Side-chain substitutions in a minibinder against a glutaredoxin domain-containing protein

The target was a glutaredoxin domain-containing protein from Euplotes crassus.

Target sequence: MGCTFSQDSSGSPSKGMMKSSVDELIDTNPVMIFSKSYCPFCNKAKQLLSKLNVRYKSIELDQVREGTRMQSLLRAKSGQSTVPNIYINKQHIGGSDDLERKFHTKELHALLDQAGVSHS

Starting binder sequence: SAFARFARALLRDGDEERAFRYLERMADRDPEMFDLVDYFAYLREQGQLAKLRERLRGARSPEEARRVMAELVEELR

Structure prediction before any mutation:
């Protein structure tokens, strides 16, 4: 009974219960940025959040051993192939332009409030 | 090959969107190629694809293209 809820003729629940490092980072960090150290758009996204006094977690995929695998997982999970790849409250936000759009429409403030994240 | 299709789309046809999709296909099969996707996206946003086309003349492999793109990105930073 590797699938726990035995009646599952669909995919294996045990596979669905395993978490990748990408999933763990998203689940444990209300504001999560997957980034690369050479990427100016990553810096732009970080600067916006910093201006709002938002605490965020970032990981530089070009500087970690599993970075390329993580980017592949992010591609599969989100449909987005590029960095920055931003998650807030476990929701895929997108890249720098998406974050800025949500800021200008006040959606970002609402998302941060829902996530319990302090901001200006 | 996917690299040849990328090069044809970018250098001959000037079709940036198809070129990007071929890079994504390359990265889907070989995650080490995700840097090409990110470099290309940055260079496109910065209006530098004409210069990239010039610098990619003669590039025969994804590894050569990565080096060229990385150099161009570094020059712009």

All structures and effects on binding were computed by a predictive model rather than measured.

Round 1. The binder substitution E32R was expected to enhance affinity, and the variant became the current lead. In helix 3, both glutamate and arginine only grazed target T68, while elsewhere binder R77 stopped resting against target Y38. These contacts did not explain the gain.

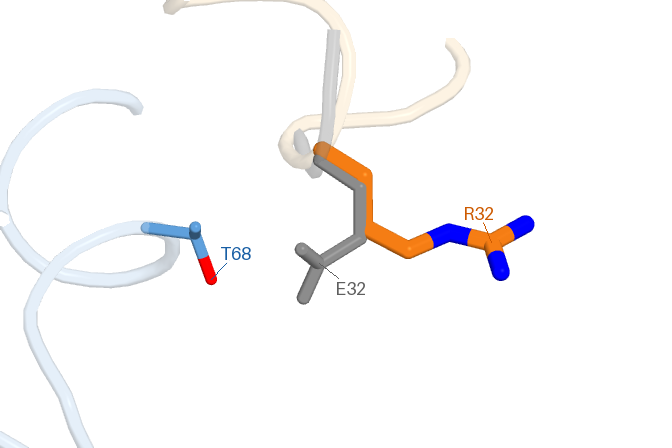
Binder substitution E32R beside target T68, with the old side chain in gray, the new one in orange and the target in blue. Only one of the repeated predictions is pictured each time, with dashes for its possible hydrogen bonds; the text goes by what most predictions agree on, which may be fewer bonds.

Round 2. For E24D/D35T, the predicted effect was strongly negative. Binder E24, in helix 2, had formed a salt bridge with target R75 and a hydrogen bond to target S81. Binder D35, in helix 3, had paired with target K36 and hydrogen-bonded to target Y38. The variant could not be placed reliably; shorter reach at 24, lost charge at 35, or both may have been responsible.

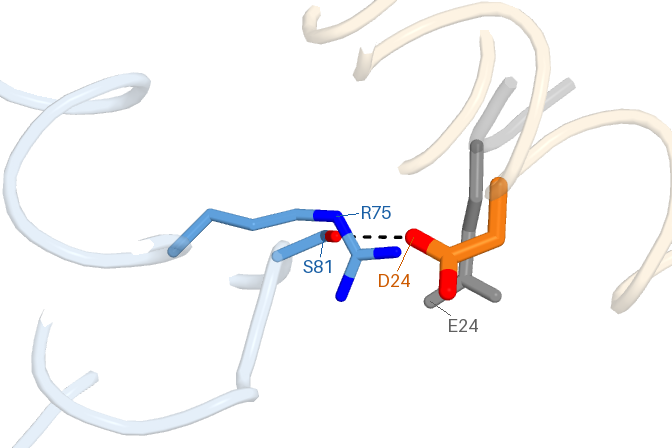
Binder substitution E24D with target R75 and S81.

Round 3. E24T alone was expected to reduce affinity sharply. No dependable binding arrangement emerged. Threonine is short and neutral, so it probably could not replace a glutamate that reached both the charge of target R75 and the neighbouring S81.

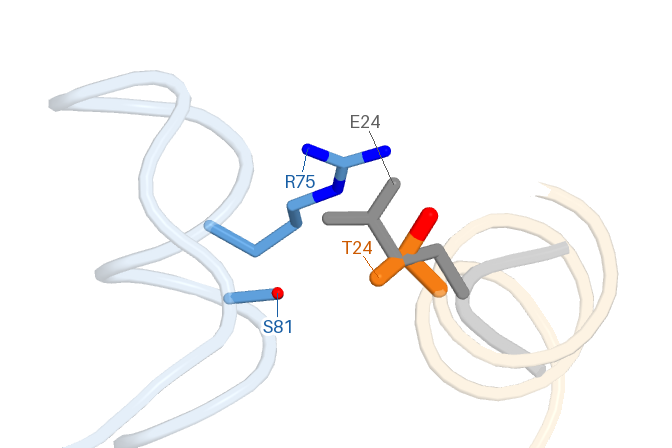
E24T overlaid on the earlier design's pose, with target R75 and S81.

Round 4. R5A/Y22E had a positive predicted effect, and both substitutions joined the current lead. Neither position, in helices 1 and 2 respectively, touched the target consistently before or after. Binder E24 lost its close packing with target R75 but kept the salt bridge. The contacts offered no clear reason for the gain, and neither substitution could be credited alone.

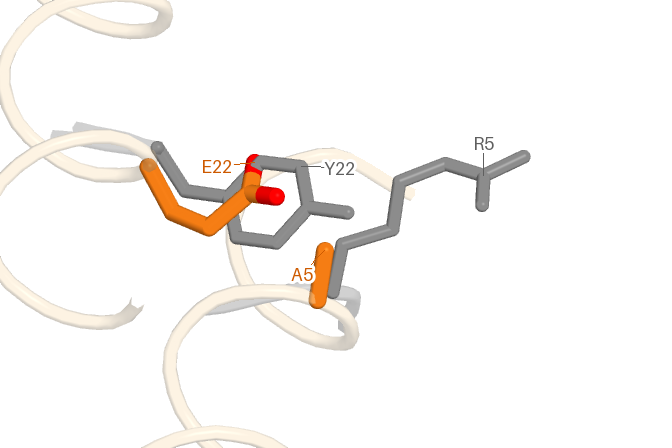
R5A/Y22E, with no target residue near enough to be drawn.

Round 5. A7I/K51R left predicted affinity essentially unchanged and was not retained. These positions, in helices 1 and 4, had no lasting contact with the target in either form, consistent with the neutral result.

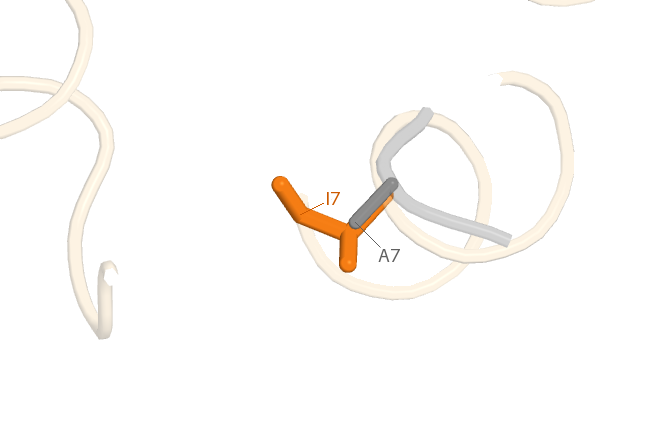
A7I, with no target residue within drawing range.

Round 6. A large reduction in affinity was expected from V37T. The valine in helix 3 had rested against target S81, and the variant had no trustworthy bound position. Threonine has nearly the same shape but exchanges a methyl group for a hydroxyl, suggesting that this spot tolerated added polarity poorly.

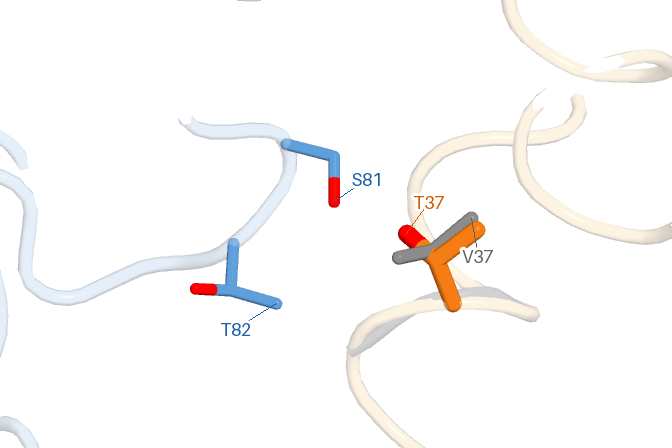
V37T superimposed on the earlier design's pose, with target S81 and T82.

Round 7. The predicted effect of R32H was neutral, and the current lead kept R32. Histidine, like arginine, only brushed target T68. The gain in round 1 may therefore have come from removing glutamate more than from anything particular to arginine.

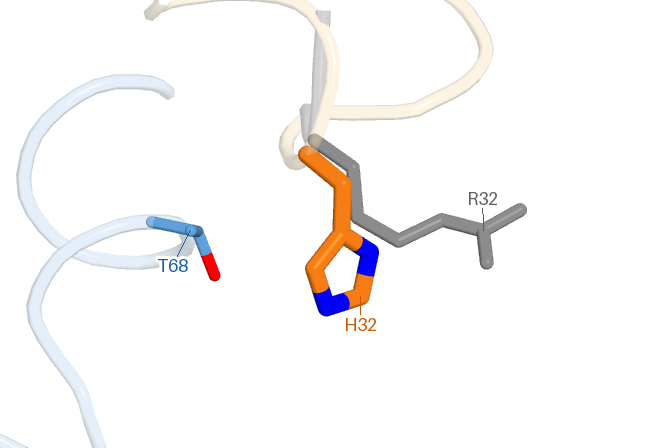
Binder substitution R32H beside target T68.

Round 8. F20W/D35N was expected to reduce affinity greatly. Binder F20, in helix 2, had lain against target T82, while binder D35 had engaged target K36 and Y38. The modelled complex became uncertain. The larger indole may have fitted poorly, and a neutral amide could not preserve the salt bridge to K36, but the two effects were not separated.

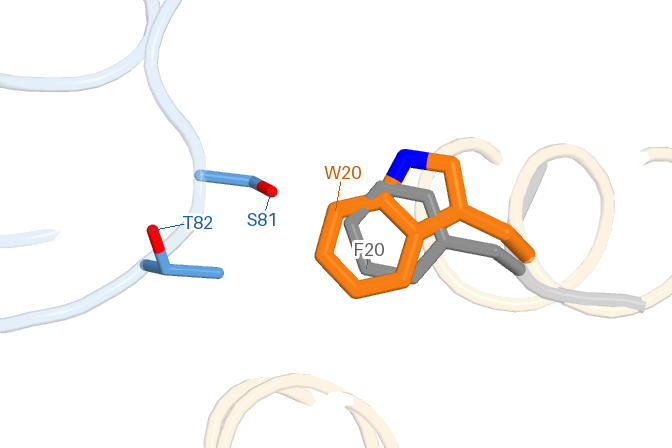
F20W overlaid on the earlier design's pose, with target S81 and T82.

Round 9. With E24Y/F34Y, the predicted effect was strongly negative. Binder F34, in helix 3, had nestled among target Q71, S72, R75 and S81, and no reliable placement was found for the variant. Tyrosine at 24 removed a charge partner of target R75, a plausible cause given round 3. Whether the extra hydroxyl at 34 also mattered remained unknown.

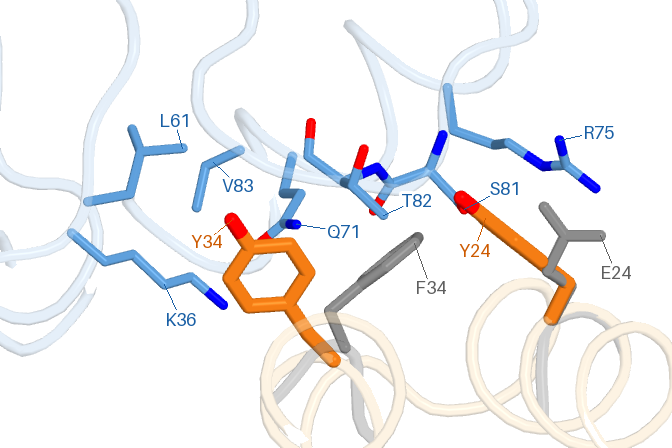
E24Y/F34Y on the earlier design's pose, with target residues including Q71, R75, S81 and T82.

Round 10. F34R/Y39W was expected to reduce affinity severely. It replaced the ring lying across target Q71, S72, R75 and S81 with a flexible cation, and enlarged binder Y39, which had leaned from helix 3 against target Y38. No credible complex resulted. Repulsion from target R75 or crowding at Y38 could have contributed.

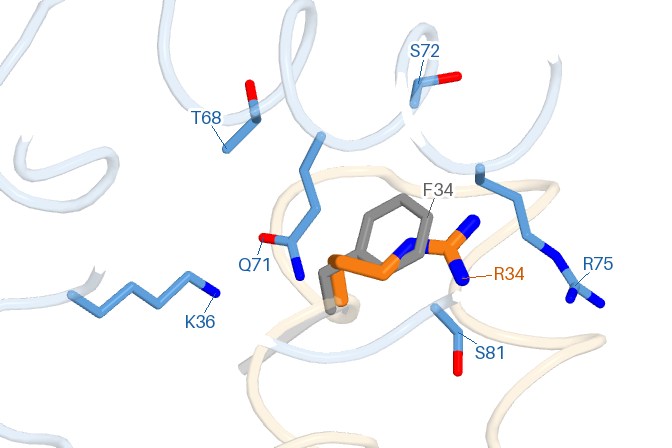
F34R on the earlier design's pose, with target residues including Q71, S72, R75 and S81.

Round 11. Y42S/R77L had a large negative predicted effect. Binder Y42, in helix 3, had covered target P40 and F41, and the binder's terminal R77 had hydrogen-bonded to the backbone of target Y38. The variant's position on the target was unresolved. Serine offers little surface to nonpolar rings and a leucine side chain cannot donate a hydrogen bond, so either loss might have mattered.

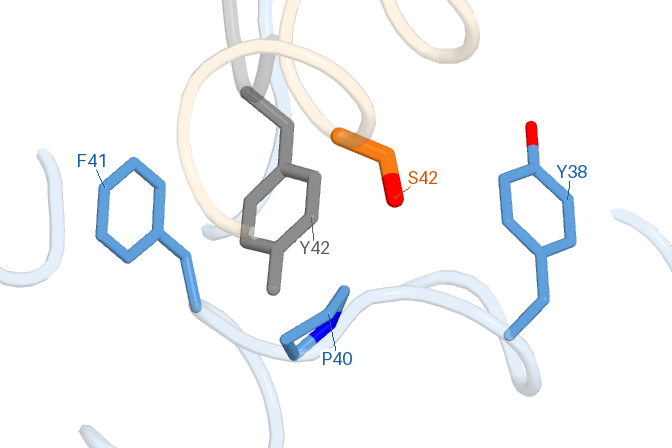
Binder substitution Y42S with target Y38, P40 and F41.

Round 12. Affinity was expected to fall steeply with F20Q/D38I. Binder D38, in helix 3, had fitted against target K36 and T82, forming a salt bridge with K36 and hydrogen bonds to Q71 and the backbone of V83. An isoleucine side chain can make none of these polar interactions, and glutamine at 20 removed the ring beside target T82. Either could explain why no convincing bound arrangement remained.

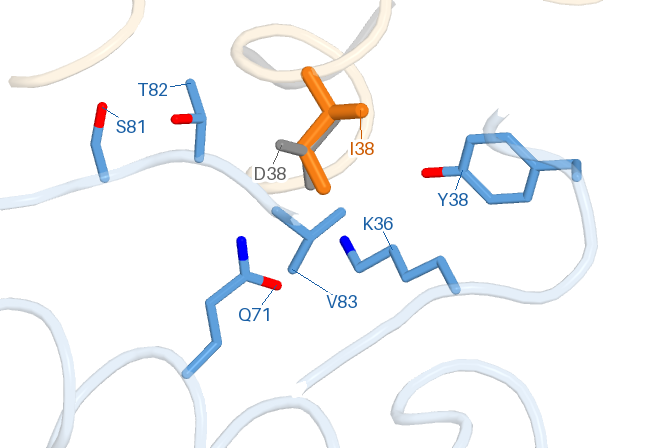
D38I on the earlier design's pose, with target residues including K36, Q71, T82 and V83.

Round 13. K51R by itself had no appreciable predicted effect and was set aside. The exchange preserved a positive charge in helix 4, where neither side chain steadily engaged the target.

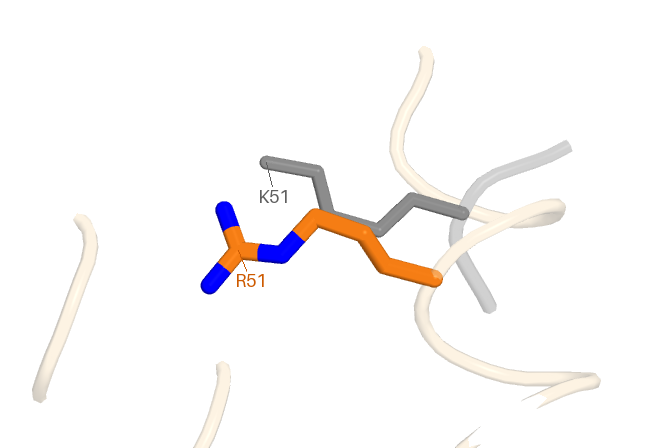
K51R, with no target residue close enough to appear.

Round 14. The predicted effect of D38N/R77K was strongly negative. Binder N38 kept the hydrogen bond to the backbone of target V83 and lay against target K36 and Y38. However, the salt bridge to K36, the hydrogen bond to Q71 and the contact with T82 were gone. Binder K77 only skimmed target Y38, without the earlier backbone hydrogen bond. Together with round 12, this suggested a need for a carboxylate at 38, although neither round isolated that position.

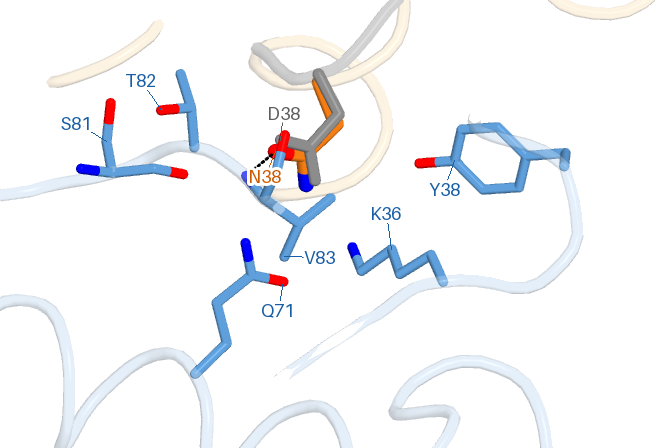
Binder substitution D38N with target residues including K36, Y38, Q71 and V83.

Round 15. F34W/D35E was expected to reduce affinity substantially. Both substitutions preserved chemical class while adding size, yet the binder could no longer be positioned with confidence. The surface around target Q71, S72, R75 and S81 may have been too tight for tryptophan, or the longer acid may have been misaligned with target K36 and Y38.

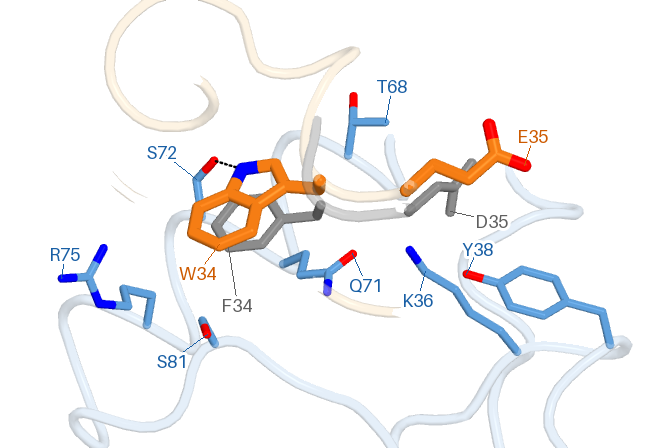
F34W/D35E with target residues including K36, Y38, Q71 and R75.

Round 16. For Y39V/Y42I, a large negative effect was predicted. The binder's tyrosines had met target Y38, P40 and F41, and without them no well-defined complex appeared. Smaller, β-branched side chains probably covered these rings less well and may also have destabilized helix 3. Hydrophobic character alone seemed insufficient for the pair.

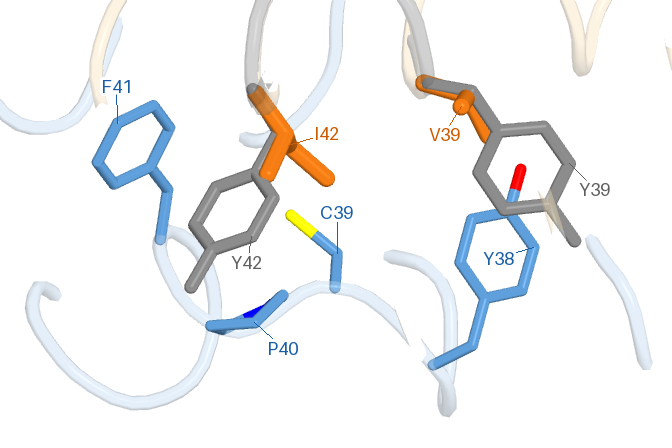
Y39V/Y42I on the earlier design's pose, with target Y38, C39, P40 and F41.

Round 17. E45K/K51R was expected to enhance affinity, and both substitutions entered the current lead. In helix 3, binder K45 kept the contact that glutamate had made with target F41 and added a salt bridge to target D97. Binder R51 still had no persistent target contact. Because K51R alone had been neutral in the same background, E45K was the likely source of the gain: lysine can lay its methylene chain against a ring while its amine reaches an acid.

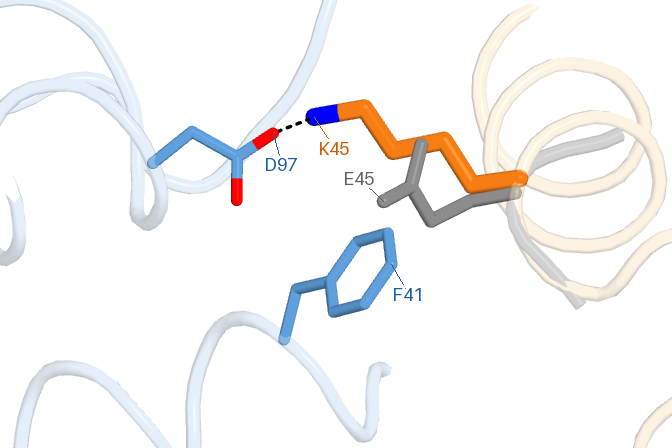
Binder substitution E45K with target F41 and D97.

Round 18. P31G/V37H carried a strongly negative predicted effect and was discarded. Binder P31, early in helix 3, had sat against target T68 and S72, and binder V37 against target S81. The variant's binding mode was uncertain. Glycine may have cost contact surface and rigidity, while histidine, like threonine in round 6, put a polar group where valine seemed preferred.

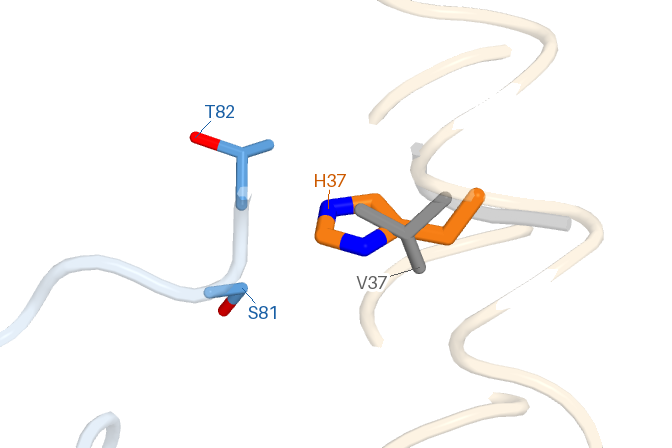
Binder substitution V37H with target S81 and T82.

The best design overall was the lead from round 17, carrying R5A/Y22E/E32R/E45K/K51R. Together, these substitutions were expected to enhance affinity greatly over the starting binder.

Final binder sequence: SAFAAFARALLRDGDEERAFRELERMADRDPRMFDLVDYFAYLRKQGQLARLRERLRGARSPEEARRVMAELVEELR

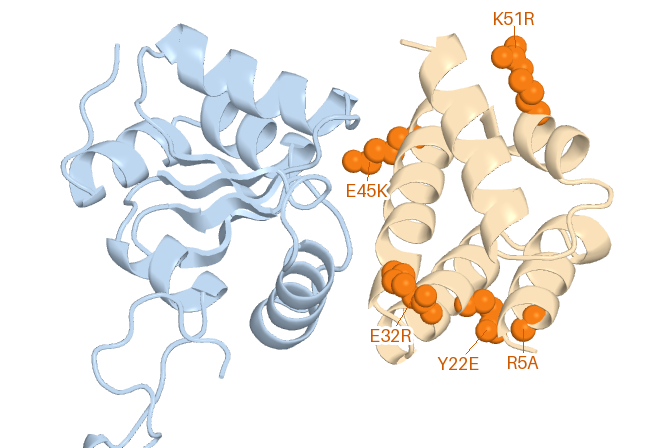
The whole final complex, with the target in pale blue, the binder in pale orange and the side chains that differ from the start as orange spheres.

For this target, the predictions favored an interface carried by binder helix 3 and supported by helix 2, with charges matched locally. Binder E24 and D28 faced target R75, binder D35 and D38 faced target K36, and binder K45 reached target D97 while touching F41. Binder D38 also hydrogen-bonded to target Q71 and the V83 backbone. Among these acids, only E24 was tested alone, and D28 was never varied.

Around the charge pairs, the predictions favored compact nonpolar and aromatic side chains on the binder. These were valine at 37 against target S81, proline at 31 against T68 and S72, phenylalanine at 20 against T82, phenylalanine at 34 among Q71, S72, R75 and S81, and tyrosines at 39 and 42 over Y38, P40 and F41.

The clearest changes to avoid were a short neutral residue at binder position 24 and a polar one at 37. Resizing the aromatic residues or altering the length or charge of the acids at 24, 35 and 38 was also disfavored, although that evidence came mostly from paired substitutions. The predictions left more freedom at binder positions 5, 7, 22, 32 and 51, which made little or no contact with the target.